The target is a phage tail terminator protein from an uncultured Lamprocystis species.

Target sequence: MTATPLREHWWGCAAALEDRIRTLLPAGWRVTQSKDLAGILDQAQQVDTVHLVPLGTAVVQSNARGAISTMTQRWGLVFAVAAAGDLTGARQRDRAGPVIPTVLTGLMGWSPQAGWGPLSLAAAPGADVATESFAYYPFAFEVTAVLTA

The site is a largely nonpolar sheet surface, including L55, V78, Y136 and P138, bordered by a helix carrying L37 and L41 and a loop carrying P125 and V129. The charged residues D36, D42 and R74 lie around it.

The starting design is a helical minibinder of 75 residues: DEEEEFLKKVRLKILYFFAKVADNFEEQLKNFSEEELEKMLEGLQEVKKEEGSSEELDELEKMIIKAIEEKRRSR

Computed backbone of the complex, before any changes:
């Protein structure tokens, strides 16, 4: 899946991100886009899934008398796993443990192309959330693109 | 009940993460229902009572209250 430039589609990297993640995931895992955070937190949320959600766009720098702006766009990734009766959390960690670094390292430094720069992990607090039935492991990426008048 | 109360805290922890990293977080709050926001506020207030307040929790609380008020005004 090929990205669309920012000036043609504000979320033009989304399909490329989804495709890249799908390629990195092992059998039995899915990737899906969520419109917003409320959609991710719905009780009917799929597990063994990476949820991709847009987190906003900001101007980093404007140059050339305002004709050129460097933009950053943030994307949330939430790894969701299920393991009924997982009192120690060991099954949940074993299920997600190899998947998380594979996906993260496969995105770090990777460019969707079409004017989008390489992805980088955004600084964020630790926020692993687990119940006896499922766990969520959230991450955020930044991607840059240039918008030209 | 007990599972619902536990899920409120799970949702709050995920929201706290995204409040720190999302450039559009206040816009994201508009996509929750009034009932969901009220339950999140209850959960946040319980966390503050049990674990103490912080500048970050106070700011999240203000944003949730504002989102609730906007929904009530728009009804």
């Amino acid at each position: 899946m090929t990205a669309t430039p920012l000036r043609e589609h504000w979320w033009g990297c989304a399909a490329a991100l989804e495709d890249r993640i799908r390629t990195l995931l092992p059998a039995g895992w899915r990737v899906t886009q969520s419109k917003d955070l409320a959609g991710i937190l719905d009780q009917a949320q799929q597990v063994d899934t990476v949820h991709l959600v847009p987190l906003g766009t900001a101007v980093v720098q404007s140059n050339a008398r305002g004709a050129i702006s460097t933009m950053t766009q943030r994307w949330g990734l939430v790894f969701a796993v299920a393991a009924a009766g997982d009192l120690t959390g060991a099954r949940q960690r074993d299920r997600a443990g190899p998947v998380i670094p594979t996906v993260l390292t496969g995105l770090m430094g990777w460019s969707p192309q079409a004017g989008w720069g390489p992805l980088s992990l955004a600084a964020a607090p630790g926020a692993d959330v687990a119940t006896e039935s499922f766990a969520y492991y959230p991450f955020a990426f930044e991607v840059t693109a240039v918008l030209t008048a | 009940d007990e599972e619902e109360e536990f899920l409120k805290k799970v949702r709050l922890k995920i929201l706290y993460f995204f409040a720190k990293v999302a450039d559009n977080f206040e816009e994201q709050l508009k996509n929750f229902s009034e009932e969901e926001l009220e339950k999140m506020l209850e959960g946040l207030q319980e966390v503050k009572k049990e674990e103490g307040s912080s500048e970050e929790l106070d700011e999240l609380e203000k944003m949730i209250i504002k989102a609730i008020e906007e929904k009530r005004r728009s009804r």

All structures and binding effects described here are inferred by computation, and none has been observed experimentally. Each mutant changes one binder residue and is compared with the parent sequence, meaning the best design up to that point.

## Mutant 1: E36Q

Binder E36, in the third helix, makes no lasting contact with the target. With glutamine there, predicted binding is about the same, and the parent sequence stays. Q36 forms a hydrogen bond to target D42, and binder Y16 picks up target P125, but neither brings a clear benefit.

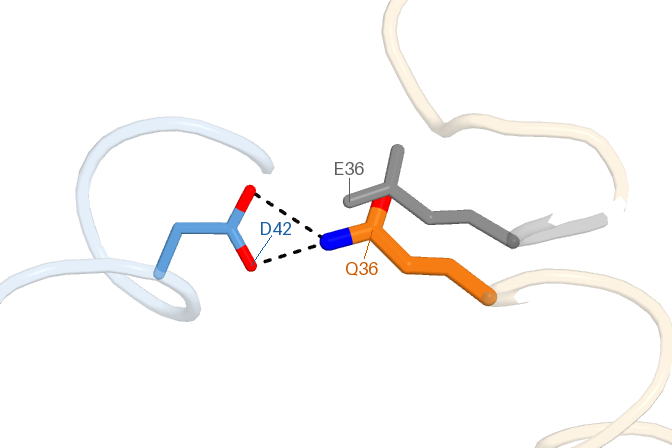
E36Q beside target D42, with the old side chain in gray, the new one in orange and target residues in blue. Dashes in these pictures mark polar contacts in a single prediction; only those that persist from model to model count as bonds in the text.

## Mutant 2: Q28H

Q28, in the binder's second helix, rests against target D36 and L37 and hydrogen-bonds to the backbone of L37 and P54. The histidine mutant is expected to be a weaker binder and is dropped. The model cannot place it reliably. A rigid ring probably cannot reproduce the reach and bonding geometry of the glutamine amide.

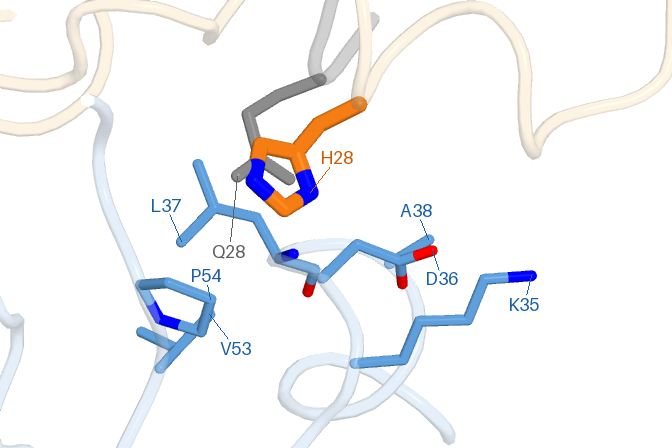
Q28H laid onto the parent's pose, near target D36, L37 and P54.

## Mutant 3: F17I

From the first helix, binder F17 covers target A124, P125, A127, P138 and F139. Isoleucine is expected to make a weaker binder, so phenylalanine stays. The mutant's position on the target is uncertain. Flat aromatic rings pack well against prolines, and a shorter, branched side chain may be unable to span this patch.

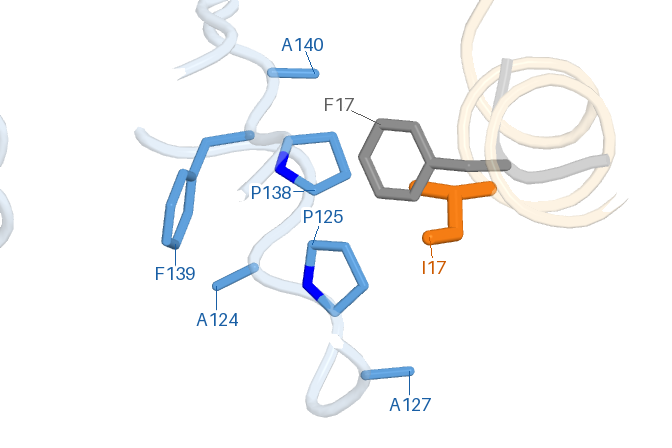
F17I among target A124, P125, A127, P138 and F139.

## Mutant 4: F18Y

Binder F18, also in the first helix, sits among target L37, L55, G76, V78 and P138. This mutant is expected to be a weaker binder and is set aside. No dependable pose emerges. A hydroxyl in such nonpolar surroundings needs a hydrogen-bond partner, and it may not reach one in this version of the interface.

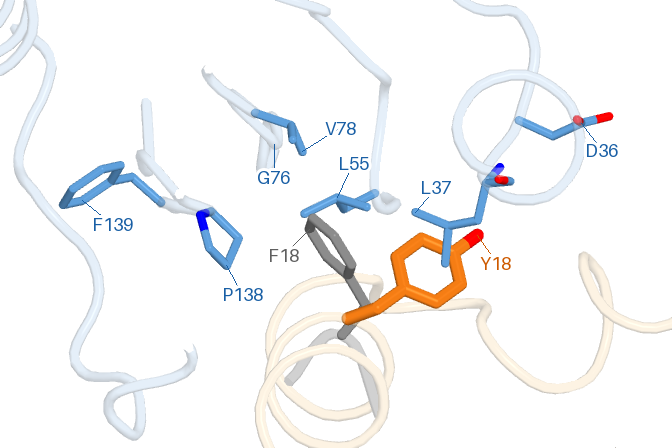
F18Y laid onto the parent's pose, with target L37, L55, G76, V78 and P138.

## Mutant 5: Q28I

This mutation puts a nonpolar side chain where binder Q28 touches target D36 and L37 and bonds to the target backbone. A weaker binder is expected, and Q28 is retained. Again the docking is unresolved. Isoleucine has no side-chain hydrogen bonds to offer, so this result and Q28H both suggest that the amide matters.

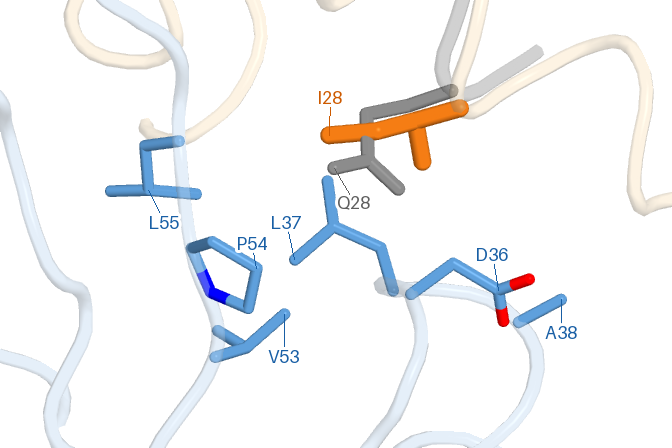
Q28I laid onto the parent's pose, near target D36, L37, P54 and L55.

## Mutant 6: F25E

F25, in the binder's second helix, leans on target L37. The glutamate version is expected to be a weaker binder and goes no further. It has no well-defined placement. A charge is a poor neighbor for leucine, and losing the ring could also loosen the binder's own core.

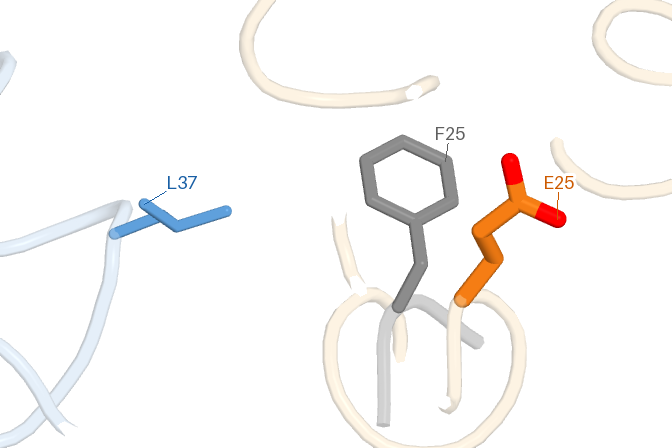
F25E laid onto the parent's pose, next to target L37.

## Mutant 7: V10I

Binder V10, in the first helix, touches target V129 and Y136. The larger isoleucine leaves predicted binding essentially unchanged and is not adopted. I10 keeps V129 and trades Y136 for T131, while binder Y16 meets target P125. The extra carbon seems to redistribute the packing without improving it.

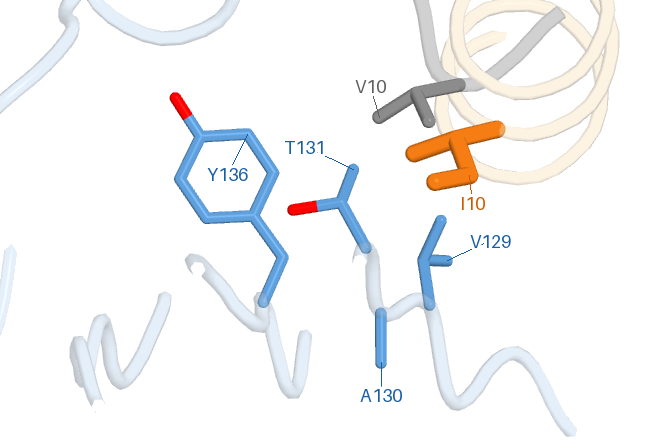
V10I with target V129, T131 and Y136.

## Mutant 8: K13R

One helical turn along, binder K13 lies against target V129. The arginine mutant is expected to be a comparable binder, so lysine remains. R13 makes the same contact, as might be expected of another long, positive side chain. Elsewhere, the salt bridge between binder D23 and target R74 disappears at no evident cost.

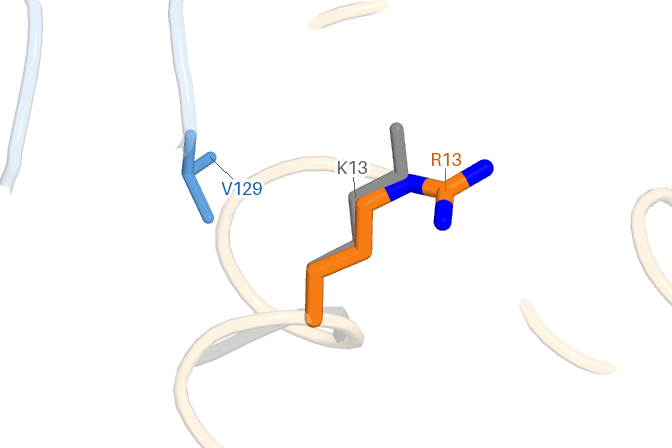
K13R beside target V129.

## Mutant 9: R11W

Binder R11, in the first helix, contacts only target L41. With tryptophan, the design is expected to be a much stronger binder, and it becomes the parent sequence.

W11 spreads across L37, I40 and L41 of the target helix. A broad aromatic ring likely covers these aliphatic side chains far better than a flexible, charged arginine. The surrounding packing also changes: binder F6 leaves target T131 for L41, A44 and Y136, while binder I14 and F25 lose target Y136 and L37, respectively.

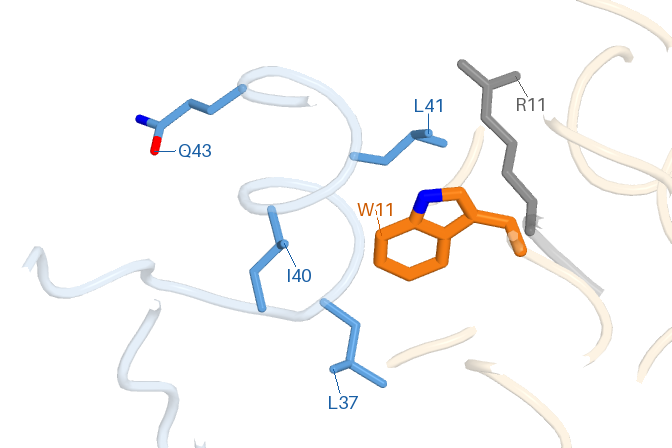
R11W against target L37, I40 and L41.

## Mutant 10: Q28I

Isoleucine is now tested alongside W11, with binder Q28 still bonding to the backbone of target L37 and P54 in the parent. The mutant is expected to be a much weaker binder and is discarded. Once more, it cannot be positioned with confidence. Better nonpolar packing elsewhere apparently does not make up for the missing amide.

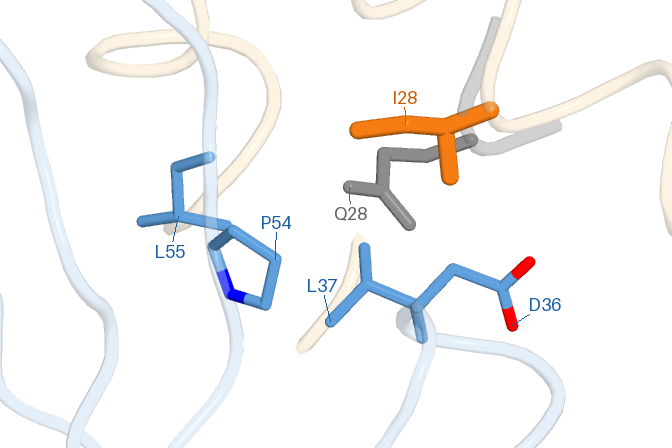
Q28I near target D36, L37, P54 and L55.

## Mutant 11: F32H

F32, in the loop after the binder's second helix, nestles against target L37, A38 and L41. Histidine is expected to give a much weaker binder, and F32 stays.

H32 holds no persistent contact, and the binder shifts on the target. Binder F6, Y16 and F17 lose target A44, P125 and A127, respectively. The smaller, more polar ring probably fails to hold the nonpolar face of the target helix.

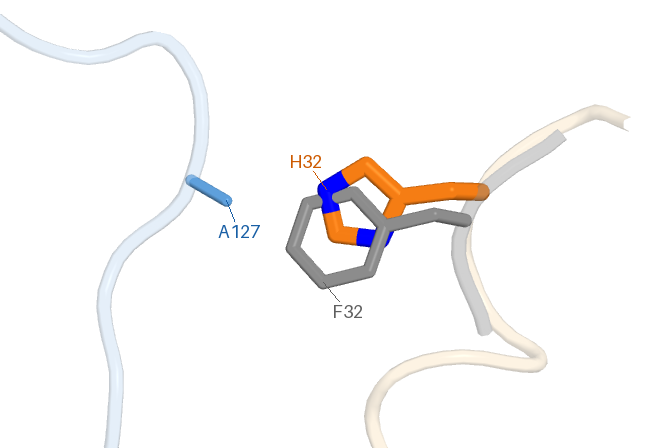
F32H with the old binder laid onto the new pose, and target A127 drawn.

## Mutant 12: N31G

At the end of the second helix, binder N31 touches and hydrogen-bonds to target D36. The glycine mutant is expected to be a stronger binder and takes over as the parent sequence, now R11W+N31G.

G31 only grazes target D36 and A38, and binder Y16 loses target P125, so the contacts do not explain the gain. Glycine may ease the backbone turn leading into F32.

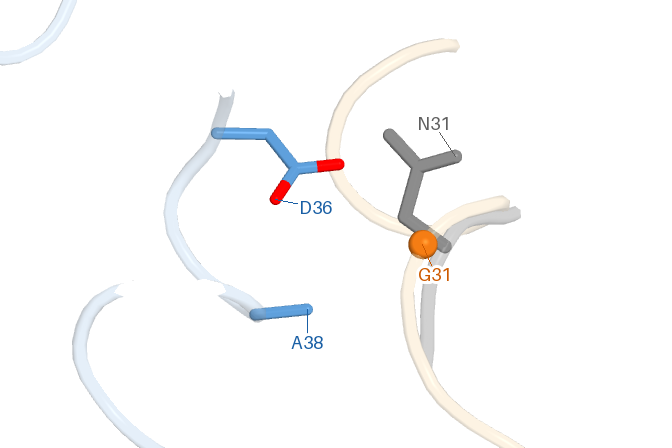
N31G near target D36 and A38.

## Mutant 13: E42K

Binder E42, in the third helix, has no regular partner on the target. Reversing its charge makes little difference to predicted binding, and the mutation is left out. K42 is likewise out of contact, which probably explains the indifference. Binder Y16 regains target P125 without an apparent effect.

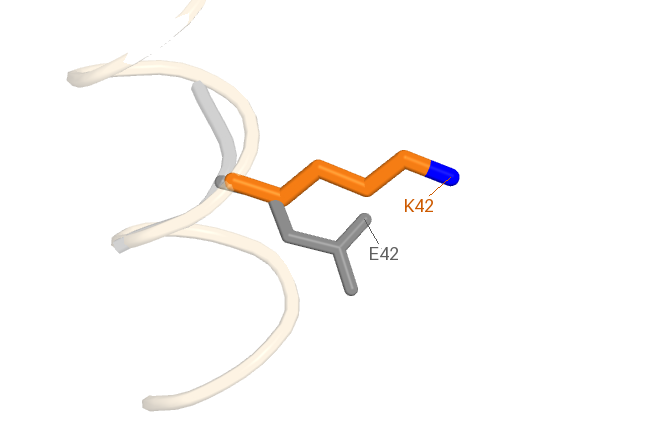
E42K, with no target residue close enough to be drawn.

## Mutant 14: N24D

In the loop after the first helix, binder N24 lies on target L55 and G56 and forms a backbone-to-backbone hydrogen bond with L55. An equally good binder is expected with aspartate, and the parent sequence stands. D24 preserves these contacts, plausibly because it is similar in shape and the bond does not involve the side chain.

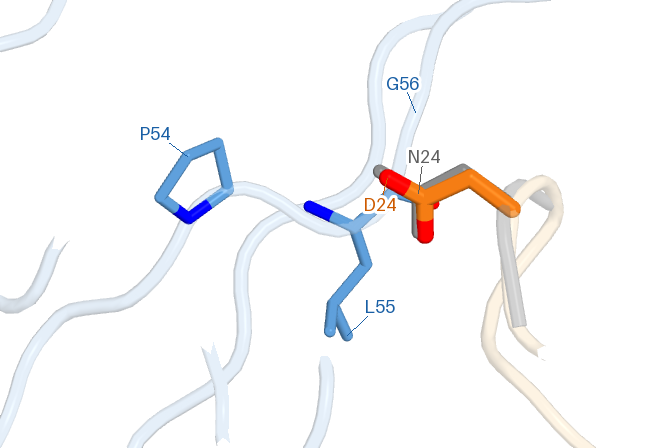
N24D alongside target P54, L55 and G56.

## Mutant 15: E36A

In the current parent, binder E36 touches target L41 and sits near the like-charged D42. The alanine mutant is expected to bind about as well and is not carried forward. A36 falls out of contact. Lost packing may offset the relief from repulsion, or, as E36Q also suggests, the position may simply matter little.

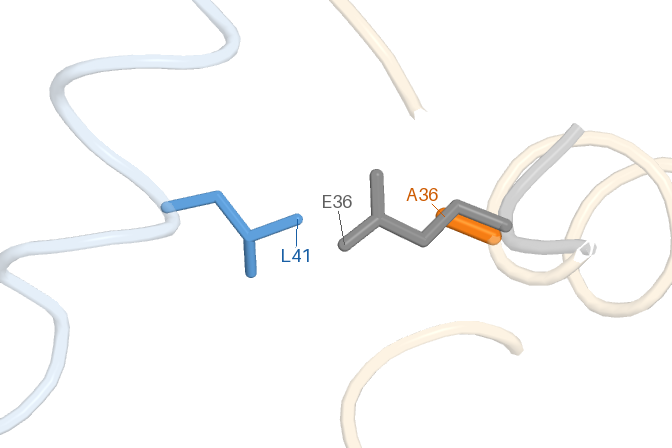
E36A near target L41.

## Mutant 16: F18Y

Tyrosine is tried again, this time on R11W+N31G, where binder F18 still sits among target L37, L55, G76, V78 and P138. Here the mutant is expected to be a stronger binder, and it becomes the parent sequence.

Y18 keeps the ring's contacts, adds target F139 and hydrogen-bonds to the backbone of L77 and F139. Binder F17 and V21 gain target A123, and V10 gains T131. Meanwhile, binder V10 and I14 lose target V129, and F17 loses A127.

The same mutation was predicted to weaken the starting design. The intervening changes may seat the binder so that the hydroxyl finds its partners, but whether this takes W11, G31 or both is untested.

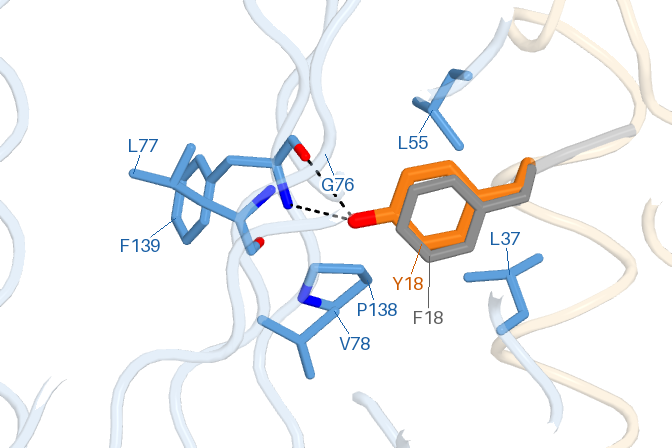
F18Y among target L37, L55, L77, V78, P138 and F139.

## Mutant 17: D23P

Binder D23, in the loop after the first helix, touches target G56, bonds backbone-to-backbone with L55 and forms a salt bridge with R74. Predicted binding holds roughly level with proline, so D23 is kept. P23 gives up both polar interactions but lies against target L55, G56, T57, A58 and R74. The wider packing may compensate.

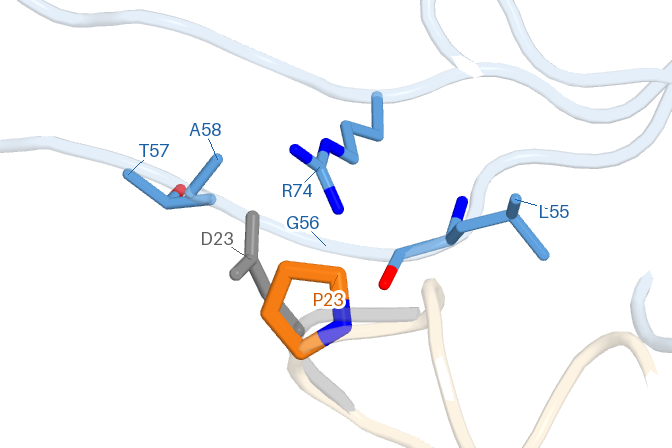
D23P with target L55, G56, T57, A58 and R74.

## What this target favors

The best design is R11W+F18Y+N31G. It has a confidently modelled interface and is expected to be a much stronger binder than the starting design.

Final sequence: DEEEEFLKKVWLKILYFYAKVADNFEEQLKGFSEEELEKMLEGLQEVKKEEGSSEELDELEKMIIKAIEEKRRSR

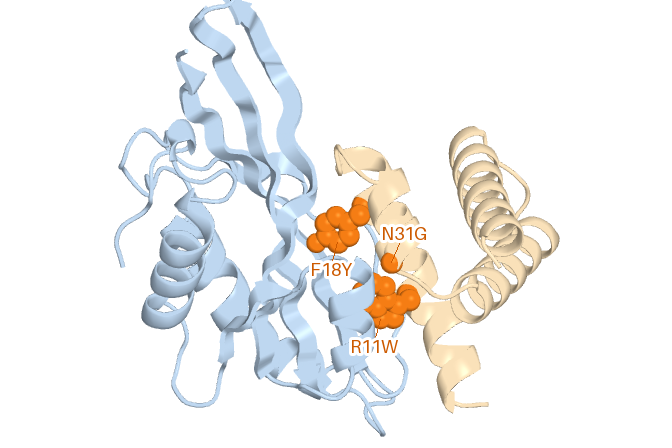
The final complex, with the target in pale blue, the binder in pale orange and side chains that differ from the start as orange spheres.

The predictions favor large aromatic side chains on the target's nonpolar surfaces. Binder W11 and F32 cover the target helix around L37 and L41, and binder F17 spans target P125 and P138. Tyrosine at binder position 18 is favored where it can bond to the backbone of target L77 and F139, a benefit seen only with R11W+N31G present.

Among the smaller and polar residues, the predictions favor glutamine at binder position 28, reaching the backbone of target L37 and P54, and glycine at 31. Binder positions 10, 13, 23, 24, 36 and 42 tolerate the substitutions tried, and gaining a bond to target D42 or losing the salt bridge to R74 makes little predicted difference.

The changes to avoid, on these predictions, are replacing binder Q28 with histidine or isoleucine, shrinking F17 to isoleucine, and putting polar or charged side chains in place of F25 or F32.